Biochemist: What surface does this 71-residue minibinder cover on its target, an EVE domain-containing protein from Bacillales?

Target: MRNAYIINTNLTHNQNCEQQMLQQEKCAAYYSPWKHYISLIRPNDLVFLYSNGKGIIARGVATGIVETADYENNTEEEHYMKLSSFVQLDTPMEAAVITQTLREVDSEFSIKFNQTMIALPDLFASHLWRRITKEYINPSRPQTHSL

Starting binder: EEEEELERAGPRLVLVYLGMHGDEDPDDDELEAFLEKVADDFAGGKFSAAILAEYFRKAMRRFRREVRARQ

Folding the sequences together gives this model.
Amino acid sequence: MRNAYIINTNLTHNQNCEQQMLQQEKCAAYYSPWKHYISLIRPNDLVFLYSNGKGIIARGVATGIVETADYENNTEEEHYMKLSSFVQLDTPMEAAVITQTLREVDSEFSIKFNQTMIALPDLFASHLWRRITKEYINPSRPQTHSL
Amino acid sequence: EEEEELERAGPRLVLVYLGMHGDEDPDDDELEAFLEKVADDFAGGKFSAAILAEYFRKAMRRFRREVRARQ
């Protein structure tokens, strides 16, 4: 059973967190309770990185290995997980487009991006993943006459 | 093993609920409706809604306590 998570990269006041996640190709959470929730992520779960003001900025596949690091000079207050097949989006997928995408599975679905970590049911996550692949990673087929 | 599976299901269900509804706790009717909608996705029908509700409430109480402690 595969799960999926959206992890907010910039709910903290520390502006370095998002860039570290992108540079190190990882998801992370800081301090209790959120750091402990990284342990819910299992190998092959889908992970989307969401930045307030931008939308989904990256995605990857969970390695399942929880690691720790010191954060703001506090021992092991960062828990993180490396992501395989990591892709940073050139154009973020905005919140309105995310909501519309999820509503293609269930027209009454709603989603809030005000928590550090949230989960998606697999059907919703699979649909979101496929749209990101098609439209944000391998964007638009050229309008050509050869096809 | 089933106890470990339930201990993980509670927090996962909390994260799904918060994503769908934001920073609000469900009442009993709302929780029942939510679990009927999503339980198969998270437990494959293995656990009753009543058992999942017990673990959801436990996880939500812990989540709220820990968030309050950070403020």

Structural biologist: A patch of strands, helices and loops. Binder helix 1 lies across the target's Tyr5, Tyr37, Leu40 and the Met117 to Ala119 strand, while helix 4 covers the target's Pro33 and Trp34. Every structure and binding change here is computed, with nothing measured at the bench.

Biochemist: Would it bind better or worse after R8A, F42S and E66P?

Structural biologist: Far worse, the prediction says, with no reliable placement on the target. Binder Arg8 in helix 1 originally touches the target's Arg42, binder Phe42 grazes Met1, and binder Glu66 rests on Pro33. Proline may disrupt helix 4, outweighing any relief of charge repulsion, but the three replacements are not separated.

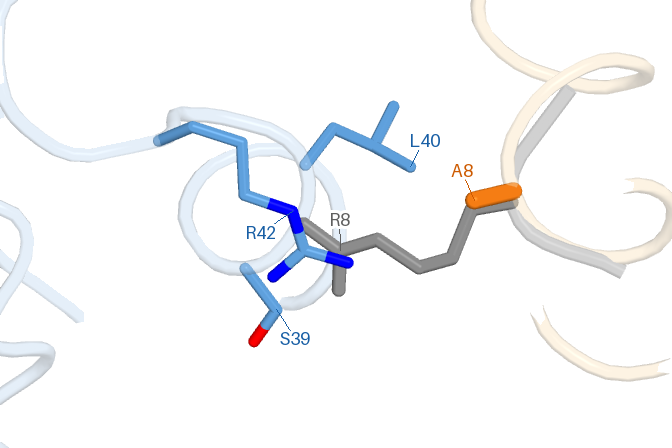
R8A near target Ser39, Leu40 and Arg42, with old side chains gray, new ones orange and target residues blue. Dashes in these pictures mark polar contacts in a single prediction; the text goes by what most predictions agree on, which may be fewer bonds.

Biochemist: What's the effect of K37R with R70H?

Structural biologist: Positive, as predicted, so this mutant becomes the baseline. In binder helix 2, Arg37 keeps lysine's salt bridge to target Asp106. In helix 4, position 70 leaves target Tyr31, and the histidine sits against Ser32, hydrogen bonding to its backbone. That bond may help, though either replacement could be responsible.

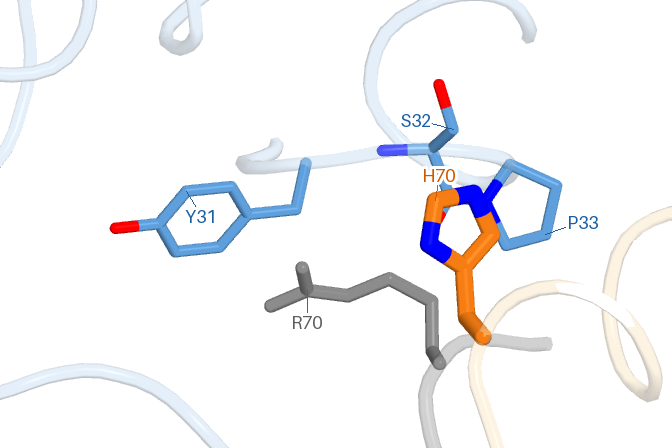
R70H beside target Tyr31, Ser32 and Pro33.

Biochemist: Is G19S with D41S likely to gain or lose affinity?

Structural biologist: Likely to lose it, the model says. Ser19, in binder helix 1, keeps the backbone bond to target Lys112 and meets Ile118, while Ser41 in helix 3 loosens its hold on target Pro121. Binder Leu15 loses Tyr5, Ile118 and its backbone bond to Ala119, so the added side chain may nudge the helix away.

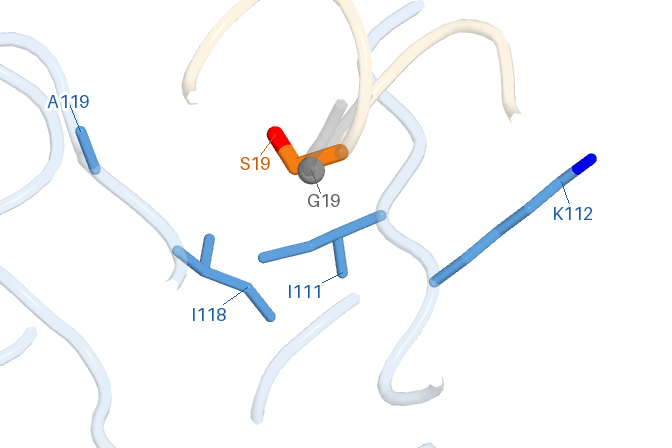
G19S among target Ile111, Lys112, Ile118 and Ala119.

Biochemist: Does M20F with R37T make a better binder than the baseline?

Structural biologist: No, a poorer one is predicted. Phe20, in binder helix 1, keeps target Phe109 and adds Phe124, but the hydrogen bond to Ser110's backbone goes. The binder's short, neutral Thr37 gives up the salt bridge to target Asp106. Those polar losses may outweigh the aromatic contact.

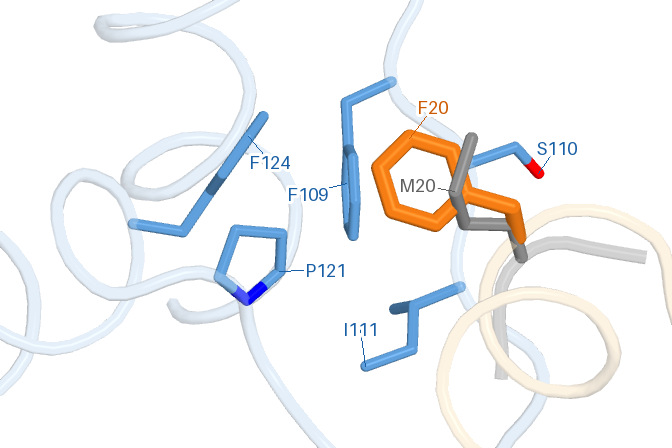
M20F near target Phe109, Ser110 and Phe124.

Biochemist: Verdict on L18I with A43L?

Structural biologist: Neutral in the model, so the baseline stays. Ile18, in binder helix 1, settles against target Gln115 and Ile118, which leucine only brushes. Position 43 in helix 3 hardly reaches target Met1 either way. Both seem peripheral.

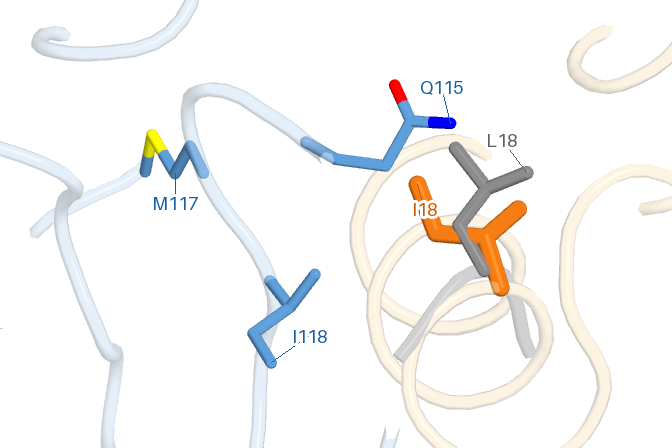
L18I beside target Gln115, Met117 and Ile118.

Biochemist: How do L15F, R37I and F42L affect binding strength?

Structural biologist: Predicted strength falls sharply. Binder Leu15, in helix 1, nestles among target Tyr5, Tyr37, Met117, Ile118 and Ala119. Phenylalanine reaches only Tyr37, Leu40 and Met117 and loses the backbone bond to Ala119, suggesting the ring fits poorly. Binder Ile37 also forfeits the salt bridge, although binder Leu42 picks up target Pro121.

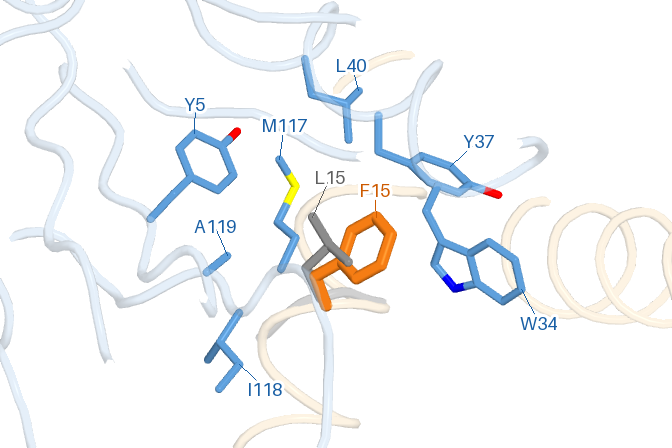
L15F among target Tyr5, Tyr37, Leu40, Met117, Ile118 and Ala119.

Biochemist: Better or worse after L15Y and E66A?

Structural biologist: Much worse, apparently: the model finds no convincing arrangement. Tyrosine puts a large ring and a hydroxyl into binder Leu15's mostly hydrophobic niche, and alanine trims the side chain lying on target Pro33. I suspect the former, without new contacts to confirm it.

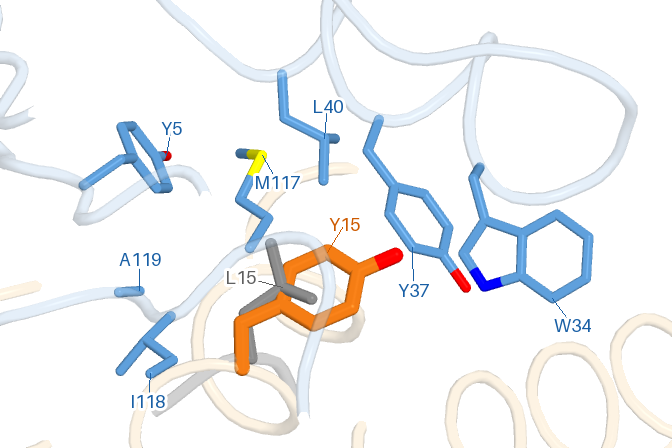
L15Y near target Tyr5, Tyr37, Met117 and Ala119.

Biochemist: The effect of R12G, V16I and E66K?

Structural biologist: Negative, and strongly so in the prediction. In binder helix 1, Gly12 loses arginine's packing on target Asn3, while Ile16 keeps valine's partners, Ala119 and Pro121. Binder Lys66 still touches target Pro33. Glycine may weaken the helix, but such modest contact changes don't explain so large a drop.

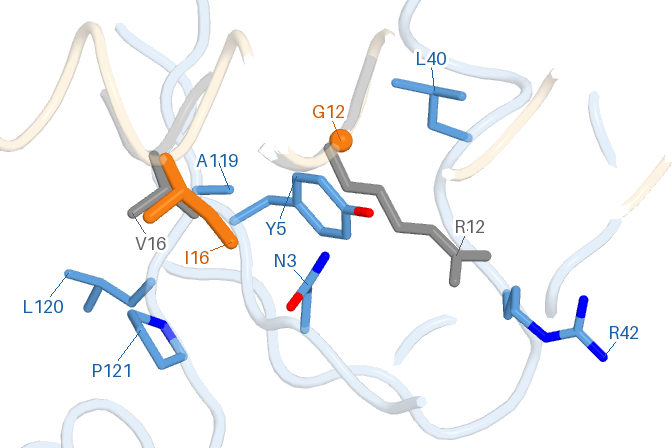
V16I and R12G near target Asn3, Ala119 and Pro121.

Biochemist: Should V16L, G19Q and V38I gain or lose affinity?

Structural biologist: Lose a great deal, by the prediction, and the binder shifts. Its Leu16 lets go of target Pro121, and its Gln19 trades the Lys112 backbone bond for contacts with Ile118 and Ala119. Binder Ile38, in helix 2, loses valine's faint touch on Pro121. Binder Leu15 and Met20 also shed contacts, so extra bulk may be displacing helix 1.

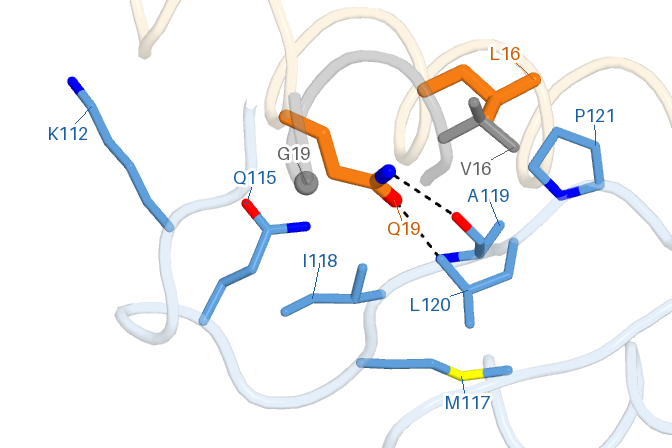
G19Q and V16L near target Lys112, Ile118, Ala119 and Pro121.

Biochemist: Is the R37K, D41E mutant a better binder?

Structural biologist: No, it's predicted to be on par, and the baseline stands. Binder Lys37 only skims target Asp106 and Glu108, while the binder's longer Glu41 keeps target Pro121 and bonds to Asp122's backbone. A loss and a gain may cancel, or neither may matter much.

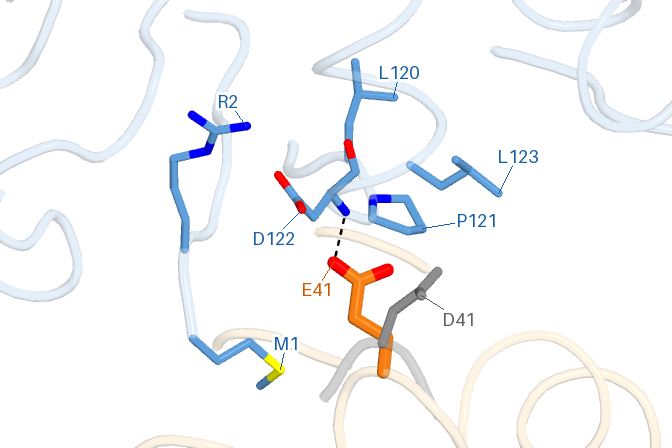
D41E beside target Pro121 and Asp122.

Biochemist: Your verdict on V16P, D23S and F63L?

Structural biologist: Severely detrimental in the model, which cannot dock it with confidence. Proline lacks the amide hydrogen a helix needs, and it replaces binder Val16 against target Ala119 and Pro121. F63L removes helix 4's ring from target Trp34 and Tyr37. Either could hurt more than changing binder Asp23, a loop residue just brushing target Gln115.

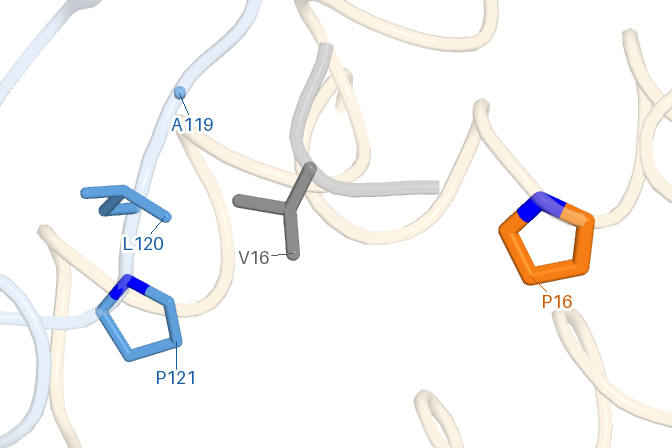
V16P laid onto the earlier design's pose, near target Ala119, Leu120 and Pro121.

Biochemist: What is the impact of P11K with L15M?

Structural biologist: Computed binding strength decreases. Lys11, in binder helix 1, keeps proline's contact with target Leu40 and adds Tyr37. Binder Met15, however, retains only target Tyr37 and Met117, without the Ala119 backbone bond. Hydrophobicity alone seems insufficient there; leucine's branched shape may matter.

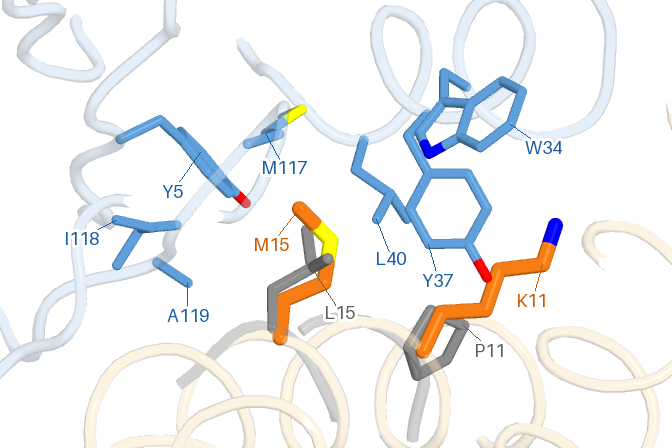
L15M and P11K near target Tyr37, Leu40, Met117 and Ala119.

Biochemist: After L15W and G22Y, would the binder hold on more tightly or less?

Structural biologist: Far less tightly, as modelled, with no trustworthy complex. Tryptophan is probably too big for binder Leu15's place between target Tyr37 and the strand. Replacing binder Gly22, at the fringe near target Lys112 and Asn114, could also strain its loop.

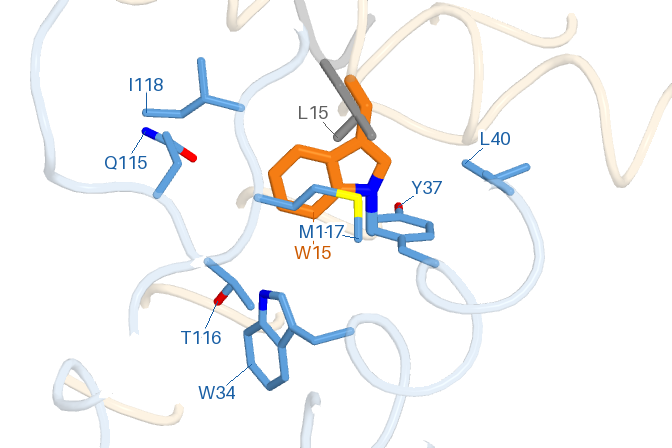
L15W near target Trp34, Tyr37, Met117 and Ile118.

Biochemist: A verdict on L15V, G22A and D23R?

Structural biologist: Negative, by a wide predicted margin, and again the binder's position is unresolved. Valine is shorter than binder Leu15 and branches beside the backbone, so it may underfill the niche. The loop replacements alter only glancing contacts, but their share is unknown.

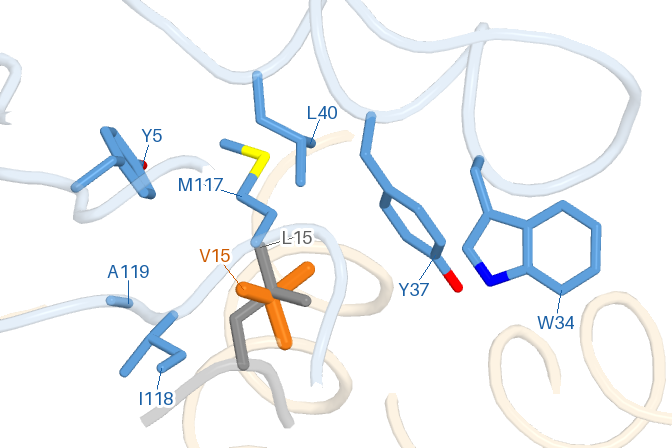
L15V among target Tyr5, Tyr37, Met117 and Ile118.

Biochemist: Is affinity likely to rise or fall with R12Y, E66F and H70L?

Structural biologist: It is expected to fall. Binder Tyr12 keeps target Asn3 and adds Tyr5 and Ala119, and binder Phe66 stays on Pro33. Binder Leu70 cannot make histidine's side-chain hydrogen bond to target Ser32 and scarcely touches it. The added hydrophobic surface apparently fails to compensate.

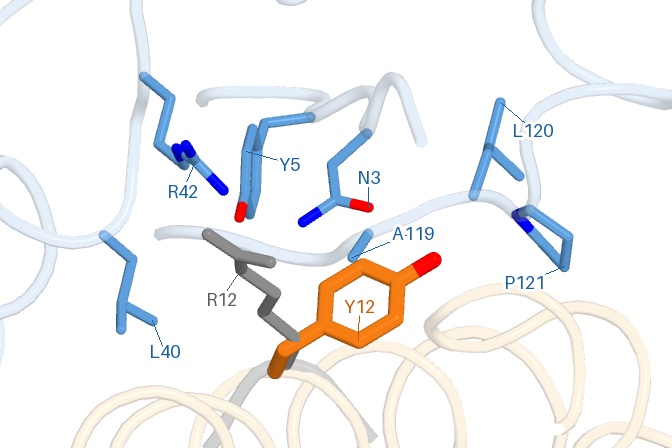
R12Y near target Asn3, Tyr5 and Ala119.

Biochemist: Do H21F, V38Y and F42Y give a better binder?

Structural biologist: Yes, the prediction is better, and all three enter the baseline. Where binder Val38 only grazes target Pro121, tyrosine lies against Asp106, Phe109, Pro121 and Phe124 and hydrogen bonds to Asp106. A ring with a polar tip suits a hydrophobic patch edged by an acid. Binder Phe21 remains marginal at target Lys112, and binder Tyr42 has no lasting contact, so Tyr38 is the likeliest contributor, though it isn't tested alone.

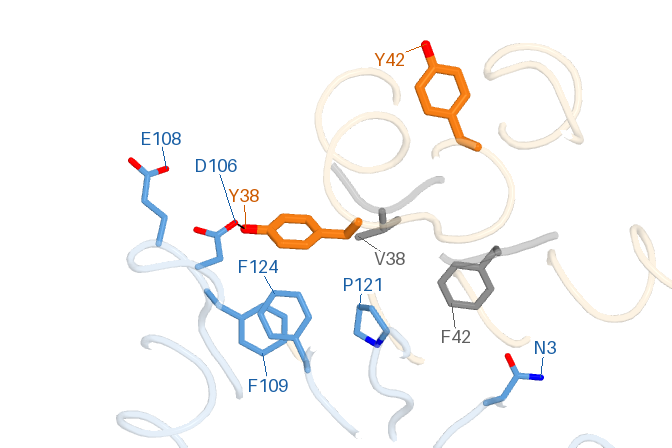
V38Y and F42Y, with target Asp106, Phe109, Pro121 and Phe124.

Biochemist: And the verdict on R12L with L18A?

Structural biologist: Detrimental, the model says. In this baseline binder Arg12 hydrogen bonds to target Asn3; leucine cannot, and turns to Tyr5 and Leu40. Binder position 18 stays marginal at Gln115. Binder Leu15 also loses target Ile118, and Tyr38 its packing on Asp106, which new backbone bonds elsewhere seemingly don't repay.

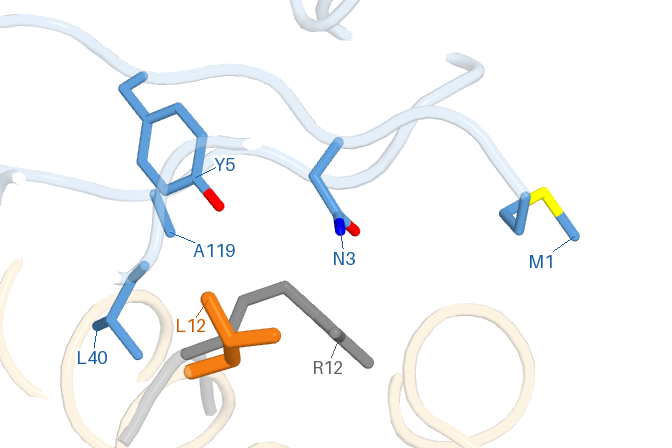
R12L near target Asn3, Tyr5 and Leu40.

Biochemist: How does binding strength respond to P11A, R12L and D41L?

Structural biologist: It is predicted to decrease. Binder Ala11 keeps target Leu40, and binder Leu41 moves from aspartate's light touch on Met1 to Pro121, but binder Leu12 again abandons Asn3. Binder Val16 loses Pro121, and Tyr38 its packing on Asp106 and Phe124. R12L is the shared suspect in both mutants.

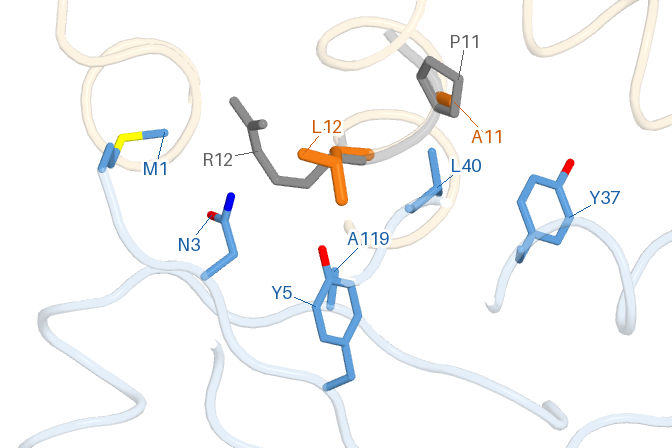
R12L and P11A near target Asn3, Tyr5 and Leu40.

Biochemist: Better or worse with L15I and G19Y?

Structural biologist: Far worse, by prediction, with no dependable binding mode. Isoleucine moves the branch of binder Leu15, perhaps spoiling its fit against the target strand. Tyrosine adds bulk where binder Gly19 comes close enough to bond to target Lys112's backbone.

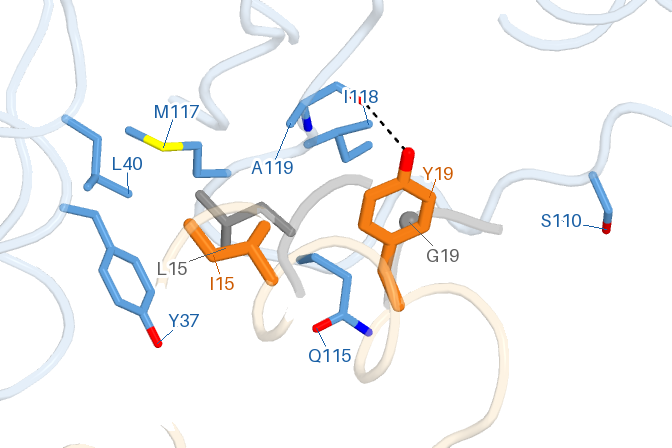
L15I and G19Y near target Tyr37, Met117, Ile118 and Ala119.

Biochemist: Which design comes out best overall?

Structural biologist: The one carrying H21F, K37R, V38Y, F42Y and R70H. Its interface is confidently modelled, and its predicted binding is far better than the start's.

Final binder: EEEEELERAGPRLVLVYLGMFGDEDPDDDELEAFLERYADDYAGGKFSAAILAEYFRKAMRRFRREVRAHQ

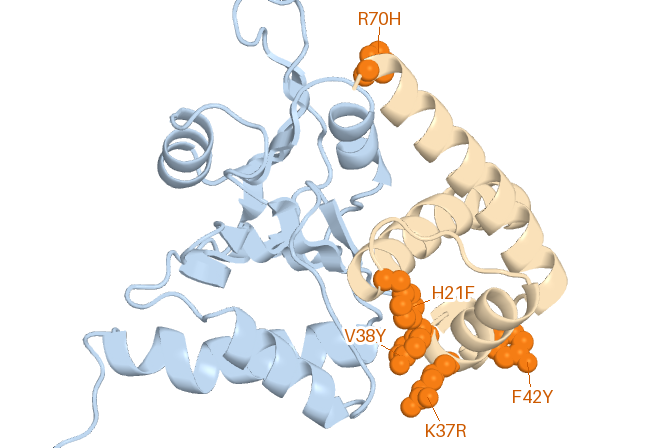
The whole final complex, with the target pale blue, the binder pale orange and side chains that differ from the start as orange spheres.

Biochemist: So what does this target want from a binder?

Structural biologist: The predictions favor a closely fitted helix 1: Leu15 in the niche around target Tyr5, Tyr37 and the strand, a compact Val16 against Ala119 and Pro121, and Gly19 bonding to Lys112's backbone. Binder Arg12 supplies a polar link to target Asn3, and binder Met20 covers Phe109.

Around that core, they favor a positive side chain at binder position 37, near target Asp106 and Glu108, and tyrosine at 38 to span the acid and the hydrophobic patch. In helix 4, they retain Phe63 on target Trp34 and Tyr37, with binder His70 beside Ser32.

They discourage larger, smaller or differently shaped substitutes for binder Leu15, side chains at 19, new prolines within helices, and trading polar contacts for hydrophobic bulk. Every mutant carries several replacements, so each preference remains an inference.